Q: The target is a carrier domain-containing protein from Desulfovibrio: MQHNEFIDIFKDVIQSDSDIAMDSTLEGIEEWDSMAMMALIAYFDVKLGITVTFDQLHALKCVRDVALLVPGFEA

The starting binder is a nanobody, numbered sequentially along its chain: QVQLVESGGGLVQAGDSLRLSCAASGRTSEIRIMGWFRQAPGKERERVASILISNGRTDYADSVKGRFTISRDNAKRTLYLQMNTLKPEDTAVYYCAAYDSSLRFYWGQGTQVTVSS

The two are predicted to dock like this:
């Protein structure tokens, strides 16, 4: 999965139209909250077949950290 | 296409228990995760608990761990929140939420929980 493909998915899942890049801090994204995390957990389960927890997502710092959870993502 | 209706809120004393229910109707087969959120006056909405439908994994906010239990009855399409050892700081409107495979969130209208000291 390429960088721009992940960014599009990420923005869609968290319902954001902000200008987001791989090095964007999660804390700096207004839509990054428990709803966004709940949505990502469901997305990872349904589309990728992996279980991600709120504690794991809370520990992350930037968008790239989230992307690195995706199997086959090119860092 | 999913409707969520909460019930079971009320006025209770500190230390009491309450059980909230959330009845889901409509296209509920597409729901992937459900949860409870709450909003106290003047505060932002916060996550209380969630349950992943595929494997039943639960997550809780630190402020409610050990006191609250989320559960689901698949046959009845009902989500529950058992709230034990209630504290005044648990006072809030509690919302049921669901997220489906089409990336859509659904919210109930909320049920008021008031815990007096």
């Amino acid at each position: 999965m390429q960088h721009n493909e992940f960014i599009d998915i990420f923005k869609d899942v968290i319902q954001s139209d902000s200008d987001i890049a791989m090095d964007s801090t999660l804390e700096g994204i207004e839509e990054w909250d428990s709803m966004a995390m709940m949505a990502l957990i469901a997305y990872f389960d349904v589309k990728l077949g992996i279980t991600v927890t709120f504690d794991q997502l809370h520990a992350l710092k930037c968008v790239r950290d989230v992307a690195l959870l995706v199997p086959g993502f090119e860092a | 296409q999913v409707q969520l209706v909460e019930s079971g809120g009320g006025l209770v004393q500190a230390g009491d228990s309450l059980r909230l229910s959330c009845a889901a109707s409509g296209r509920t087969s597409e729901i992937r995760i459900m949860g409870w959120f709450r909003q106290a006056p003047g505060k932002e909405r916060e996550r209380v608990a969630s349950i992943l439908i595929s494997n039943g994994r639960t997550d809780y906010a630190d402020s409610v761990k050990g006191r609250f239990t989320i559960s689901r009855d698949n046959a009845k399409r009902t989500l529950y929140l058992q709230m034990n050892t209630l504290k005044p700081e648990d006072t809030a409107v509690y919302y049921c939420a669901a997220y489906d495979s089409s990336l859509r969130f659904y919210w109930g209208q909320g049920t008021q929980v008031t815990v007096s000291s």

A: Every structure and binding effect here is a computer prediction, not a measurement.

Q: What does A98P do in the binder's CDR3, where the alanine only grazes target M38?

A: The mutant is expected to be a weaker binder, so the starting design remains the incumbent. It cannot be placed reliably on the target. Proline removes a backbone hydrogen bond donor and restricts the chain, which may distort the base of the loop.

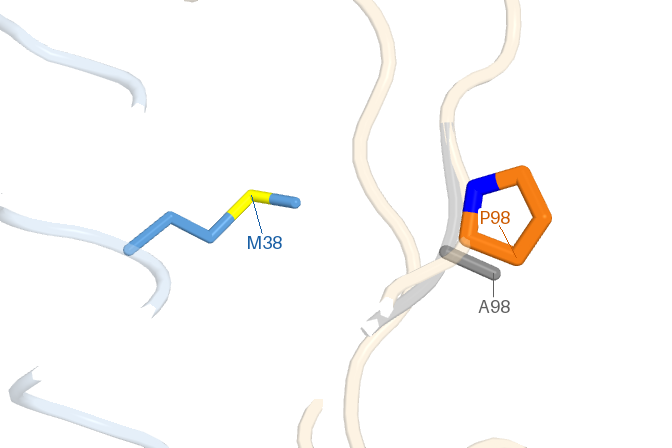
A98P beside target M38, with the old side chain in gray, the new one in orange and the target in blue. These views use one predicted model apiece and draw its polar contacts as dashes; the text follows the consensus of the predictions, so the two can differ.

Q: In CDR1, I33 rests against target M38, I41 and A42. What about I33A?

A: A weaker binder is expected, and no dependable bound arrangement emerges. Alanine is probably too short to cover the hydrophobic patch that isoleucine reaches.

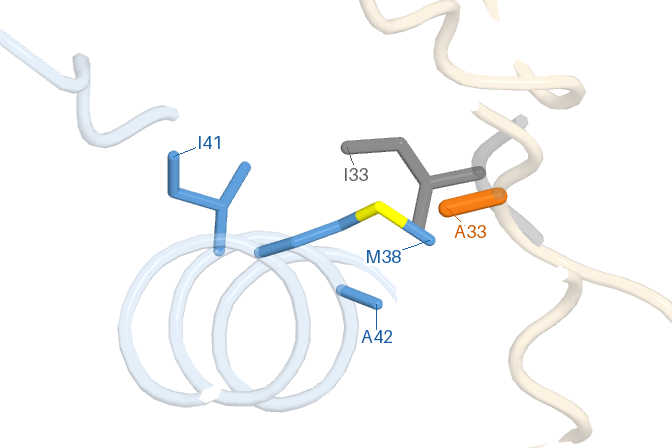
I33A with target M38, I41 and A42.

Q: S54 in CDR2 hydrogen bonds to target D45. How does S54N fare?

A: It is expected to bind about as well as the incumbent, so serine stays. Asparagine keeps the bond to D45. Binder D59 gains a hydrogen bond to the backbone of target F54 but sits near the like charge of target D55. Binder Y99 picks up target M38, while binder I33 loses target A42 and binder F105 loses target M38 and A39. These shifts may cancel out.

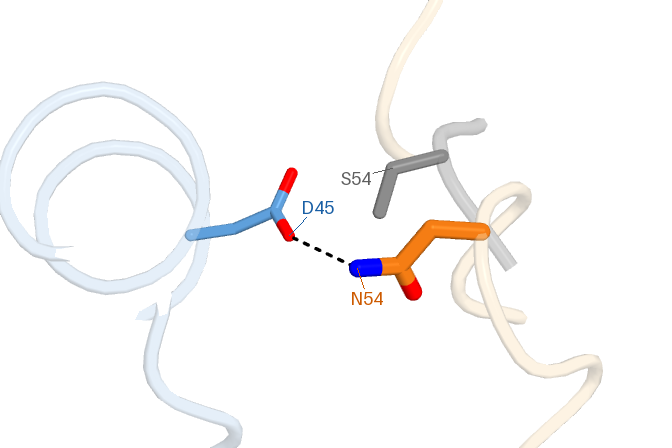
S54N next to target D45.

Q: And S50N, at a CDR2 serine that just brushes target F54?

A: Predicted binding is essentially unchanged, and the mutation is not kept. Asparagine lies against target M38, binder L52 reaches target I41, and binder D59 hydrogen bonds to the backbone of target F54. The added contacts bring no clear benefit, perhaps because burying a polar amide has a cost.

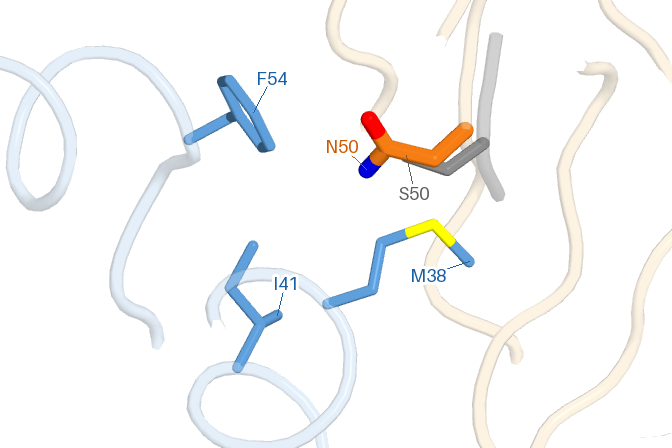
S50N among target M38, I41 and F54.

Q: S101 in CDR3 has only glancing contact with target K47. Does S101Q matter?

A: No real change in binding is expected, and the incumbent stands. Glutamine merely skims target V46 instead, so neither side chain seems to contribute much.

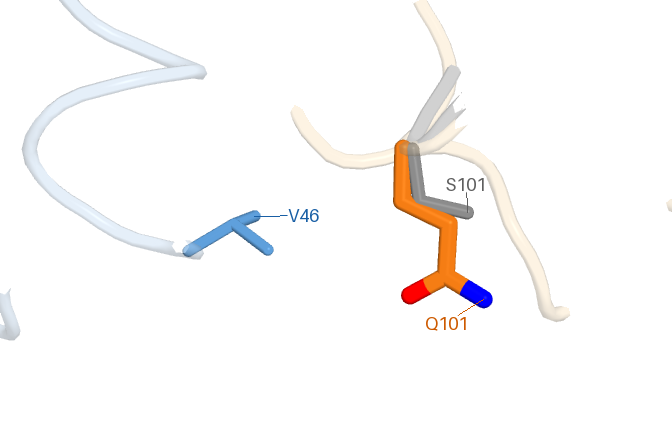
S101Q near target V46.

Q: A97, at the start of CDR3, is scarcely in contact with target M38. What happens with A97W?

A: This mutant is expected to be a weaker binder. Its position on the target is too uncertain to give contacts, but the bulky indole plausibly crowds the base of the loop.

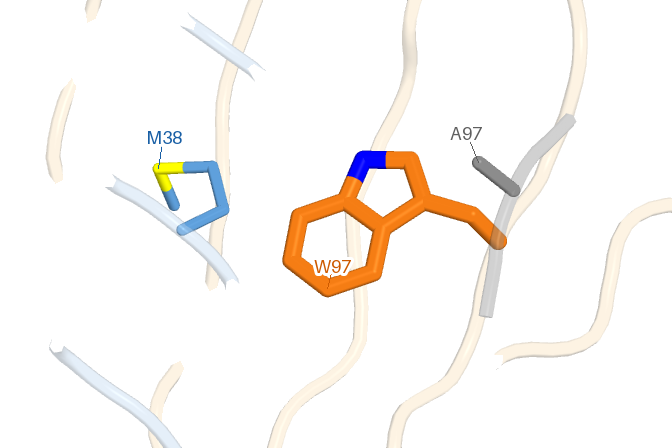
A97W with target M38.

Q: What about S29F, at a CDR1 position with no lasting target contact?

A: Binding is expected to stay about level, so serine remains. Phenylalanine finds no steady partner either, and a hydrophobic ring presumably offers little without a surface to cover.

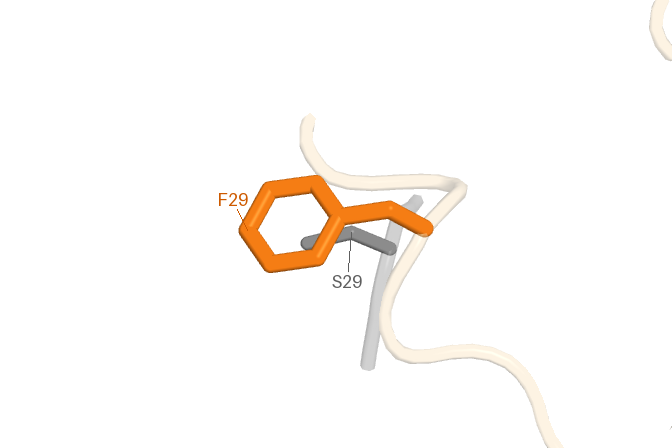
S29F, with no target residue close enough to be drawn.

Q: Its neighbor E30 also lacks a consistent contact. What does E30S do?

A: The mutant is predicted to be a comparable binder and is not carried forward. Serine does not engage the target either, which suggests that the negative charge here matters little.

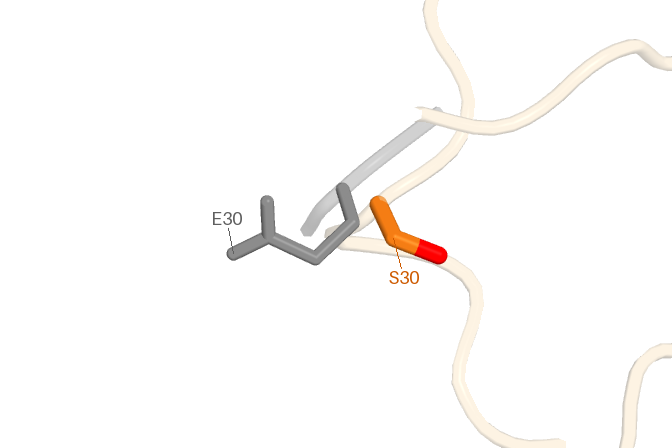
E30S, with no target residue near enough to show.

Q: D59 in CDR2 lies against target F54. How does D59L compare?

A: It is expected to be a much weaker binder, with no trustworthy placement on the target. Leucine might seem a natural partner for an aromatic ring, but aspartate may have a polar role. Its hydrogen bond to the target backbone in the S54N and S50N mutants hints at this without establishing it.

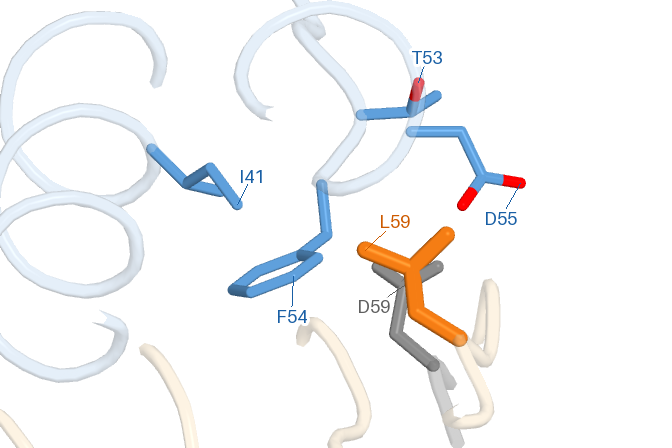
D59L with target I41, T53, F54 and D55.

Q: L103 in CDR3 contacts target V13. What comes of L103Y?

A: This mutant is expected to be a stronger binder and becomes the incumbent. Tyrosine keeps V13, adds target D12 and Y43, and uses its backbone to hydrogen bond to target Q15. Binder Y99 also gains a hydrogen bond to the backbone of V13. The larger ring probably covers more surface and helps seat the loop.

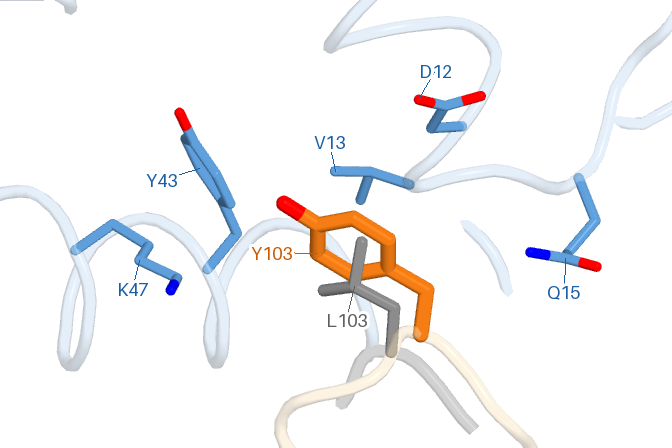
L103Y with target D12, V13, Q15, Y43 and K47.

Q: With Y103 in place, binder D59 still meets target F54. What about D59T?

A: A far weaker binder is expected, and the complex cannot be modelled with confidence. Since a small polar residue fails here just as a hydrophobic one does, aspartate's charge or particular geometry may be what counts.

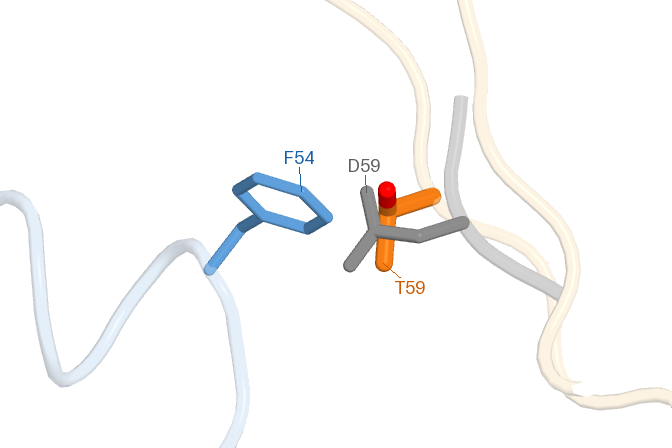
D59T beside target F54.

Q: Binder S50 now lightly touches target M38 and F54. What does S50T do?

A: The mutant is expected to be a much stronger binder, and T50 joins Y103 in the incumbent. Threonine makes firm contact with both target residues. Binder F105 gains target Q15, while binder R47 loses target S34. The added methyl likely fills a small hydrophobic gap while preserving the hydroxyl, a fit that the longer, more polar asparagine apparently does not offer.

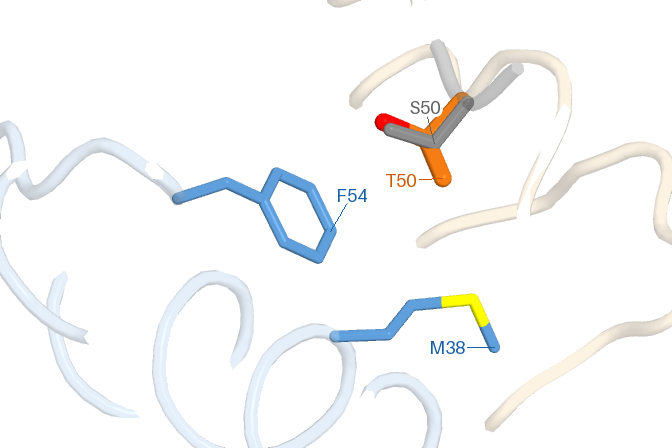
S50T with target M38 and F54.

Q: Y99 in CDR3 sits against target A39 and A42 and hydrogen bonds to the backbone of target V13. How does Y99H fare?

A: It is expected to be a weaker binder than the incumbent. Of those contacts, histidine retains only A39, and binder F105 loses target Q15 and M38. The smaller ring probably cannot span the same distance.

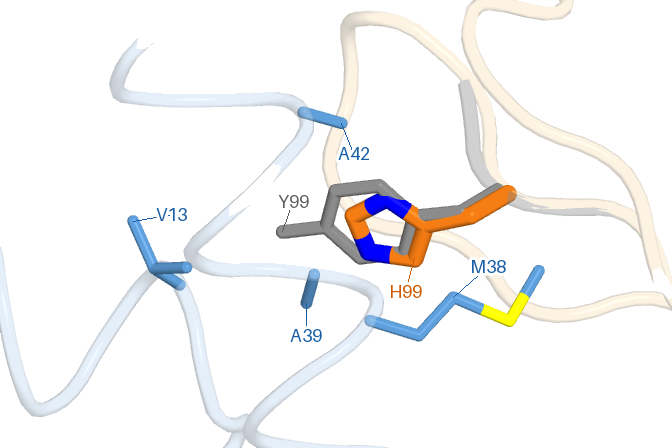
Y99H with target V13, M38, A39 and A42.

Q: F105 in CDR3 touches target Q15, M35, M38 and A39. What about F105L?

A: The expectation is a much weaker binder. Leucine holds only M35, and binder T50 loses target M38. Hydrophobicity alone seems insufficient where a broad, flat ring can bridge the patch.

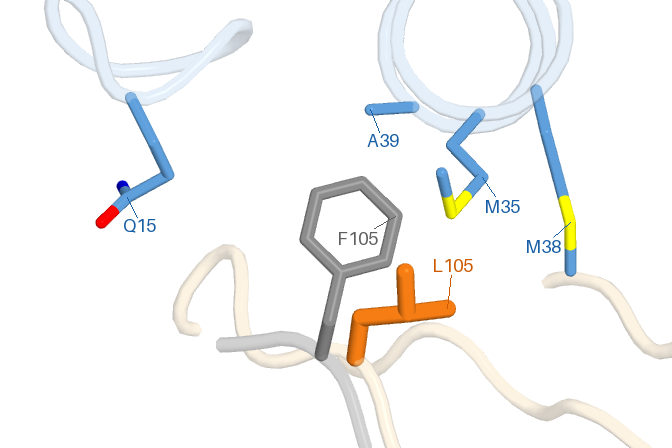
F105L with target Q15, M35, M38 and A39.

Q: R32 in CDR1 leans on target V46. What happens with R32T?

A: A stronger binder is expected, so the incumbent now carries T32 as well. Threonine keeps the contact with V46, and binder Y99 settles against target V13. A compact, uncharged side chain may suit valine better than a long, flexible, charged one, though the contacts change too little to be sure.

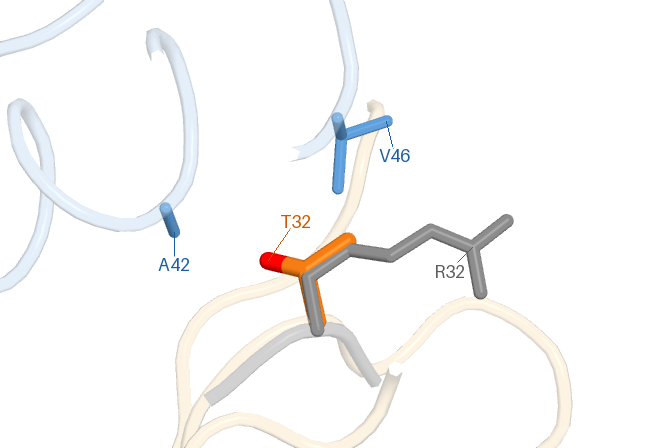
R32T near target A42 and V46.

Q: Binder Y99 now contacts target V13, A39 and A42, and still bonds to the V13 backbone. What does Y99R do?

A: This mutant is expected to be a far weaker binder. Arginine preserves the hydrogen bond and the A39 contact but no longer fits closely against V13 or A42. Binder Y103 and F105 both lose their interactions with target Q15. Taken with histidine, this suggests that the position needs tyrosine's ring and reach together, beyond a hydrogen bond alone.

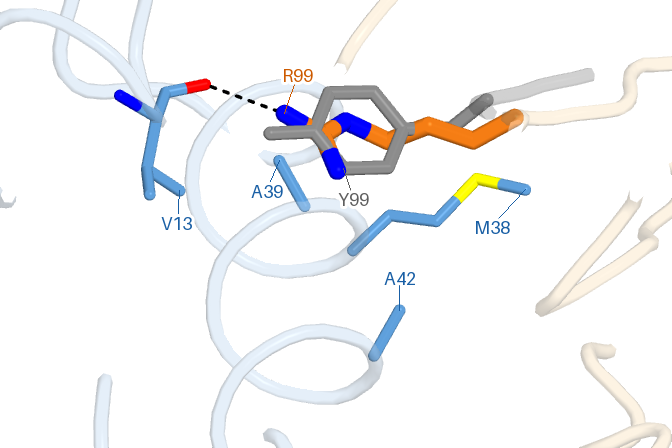
Y99R with target V13, M38, A39 and A42.

Q: In the incumbent, I33 touches target M38 and A42. How does I33Y compare?

A: It is expected to be a much weaker binder, so isoleucine stays. Tyrosine keeps both contacts and adds target I41, but binder F37, T50 and Y99 lose their packing against target S34, M38 and V13, respectively. The ring may wedge the surfaces apart. With alanine also unfavorable, the site appears to suit an intermediate size.

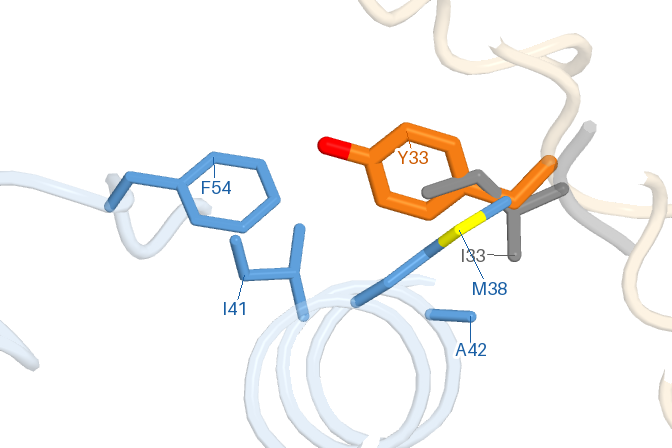
I33Y with target M38, I41, A42 and F54.

Q: Which design comes out best overall?

A: The one carrying R32T/S50T/L103Y, which is expected to be a much stronger binder than the starting nanobody and has a confidently predicted interface.

Its sequence is: QVQLVESGGGLVQAGDSLRLSCAASGRTSEITIMGWFRQAPGKERERVATILISNGRTDYADSVKGRFTISRDNAKRTLYLQMNTLKPEDTAVYYCAAYDSSYRFYWGQGTQVTVSS

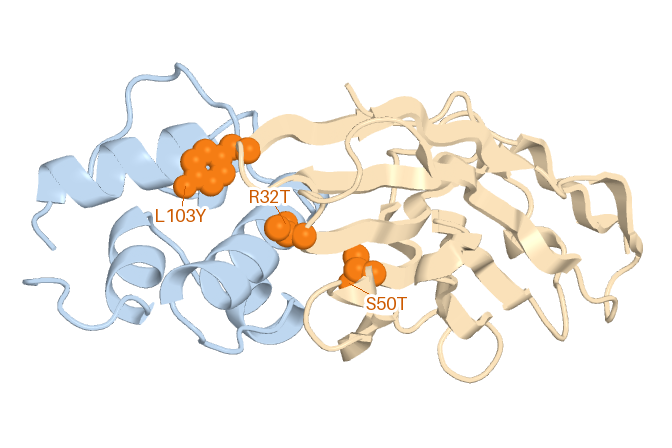
The whole final complex, with the target in pale blue, the binder in pale orange and the side chains of R32T/S50T/L103Y as orange spheres.

Q: What does this target want from a binder?

A: The predictions favor closely fitted cover for the target's hydrophobic surface at M35, M38, A39, A42 and F54. On the binder, that means a medium-sized aliphatic residue at 33, a small branched threonine at 50 and an aromatic ring at 105. Tyrosines at 99 and 103 extend the interface around target V13, combining ring contact with hydrogen bonds, and threonine is preferred to arginine at 32, opposite target V46.

Polar residues have a place too: the predictions favor keeping binder D59, while either serine or asparagine at 54 can bond to target D45. Binder F37, R47, L52, R57 and W107 also line the modelled interface, although no mutant tests them.

The changes to avoid in the binder are alanine or tyrosine at 33, leucine or threonine at 59, tryptophan at 97, proline at 98, histidine or arginine at 99, and leucine at 105. The mutations at the peripheral positions 29, 30 and 101 make little predicted difference. The expected gains come from refining residues that already meet the target, while leaving their neighbors' contacts largely intact.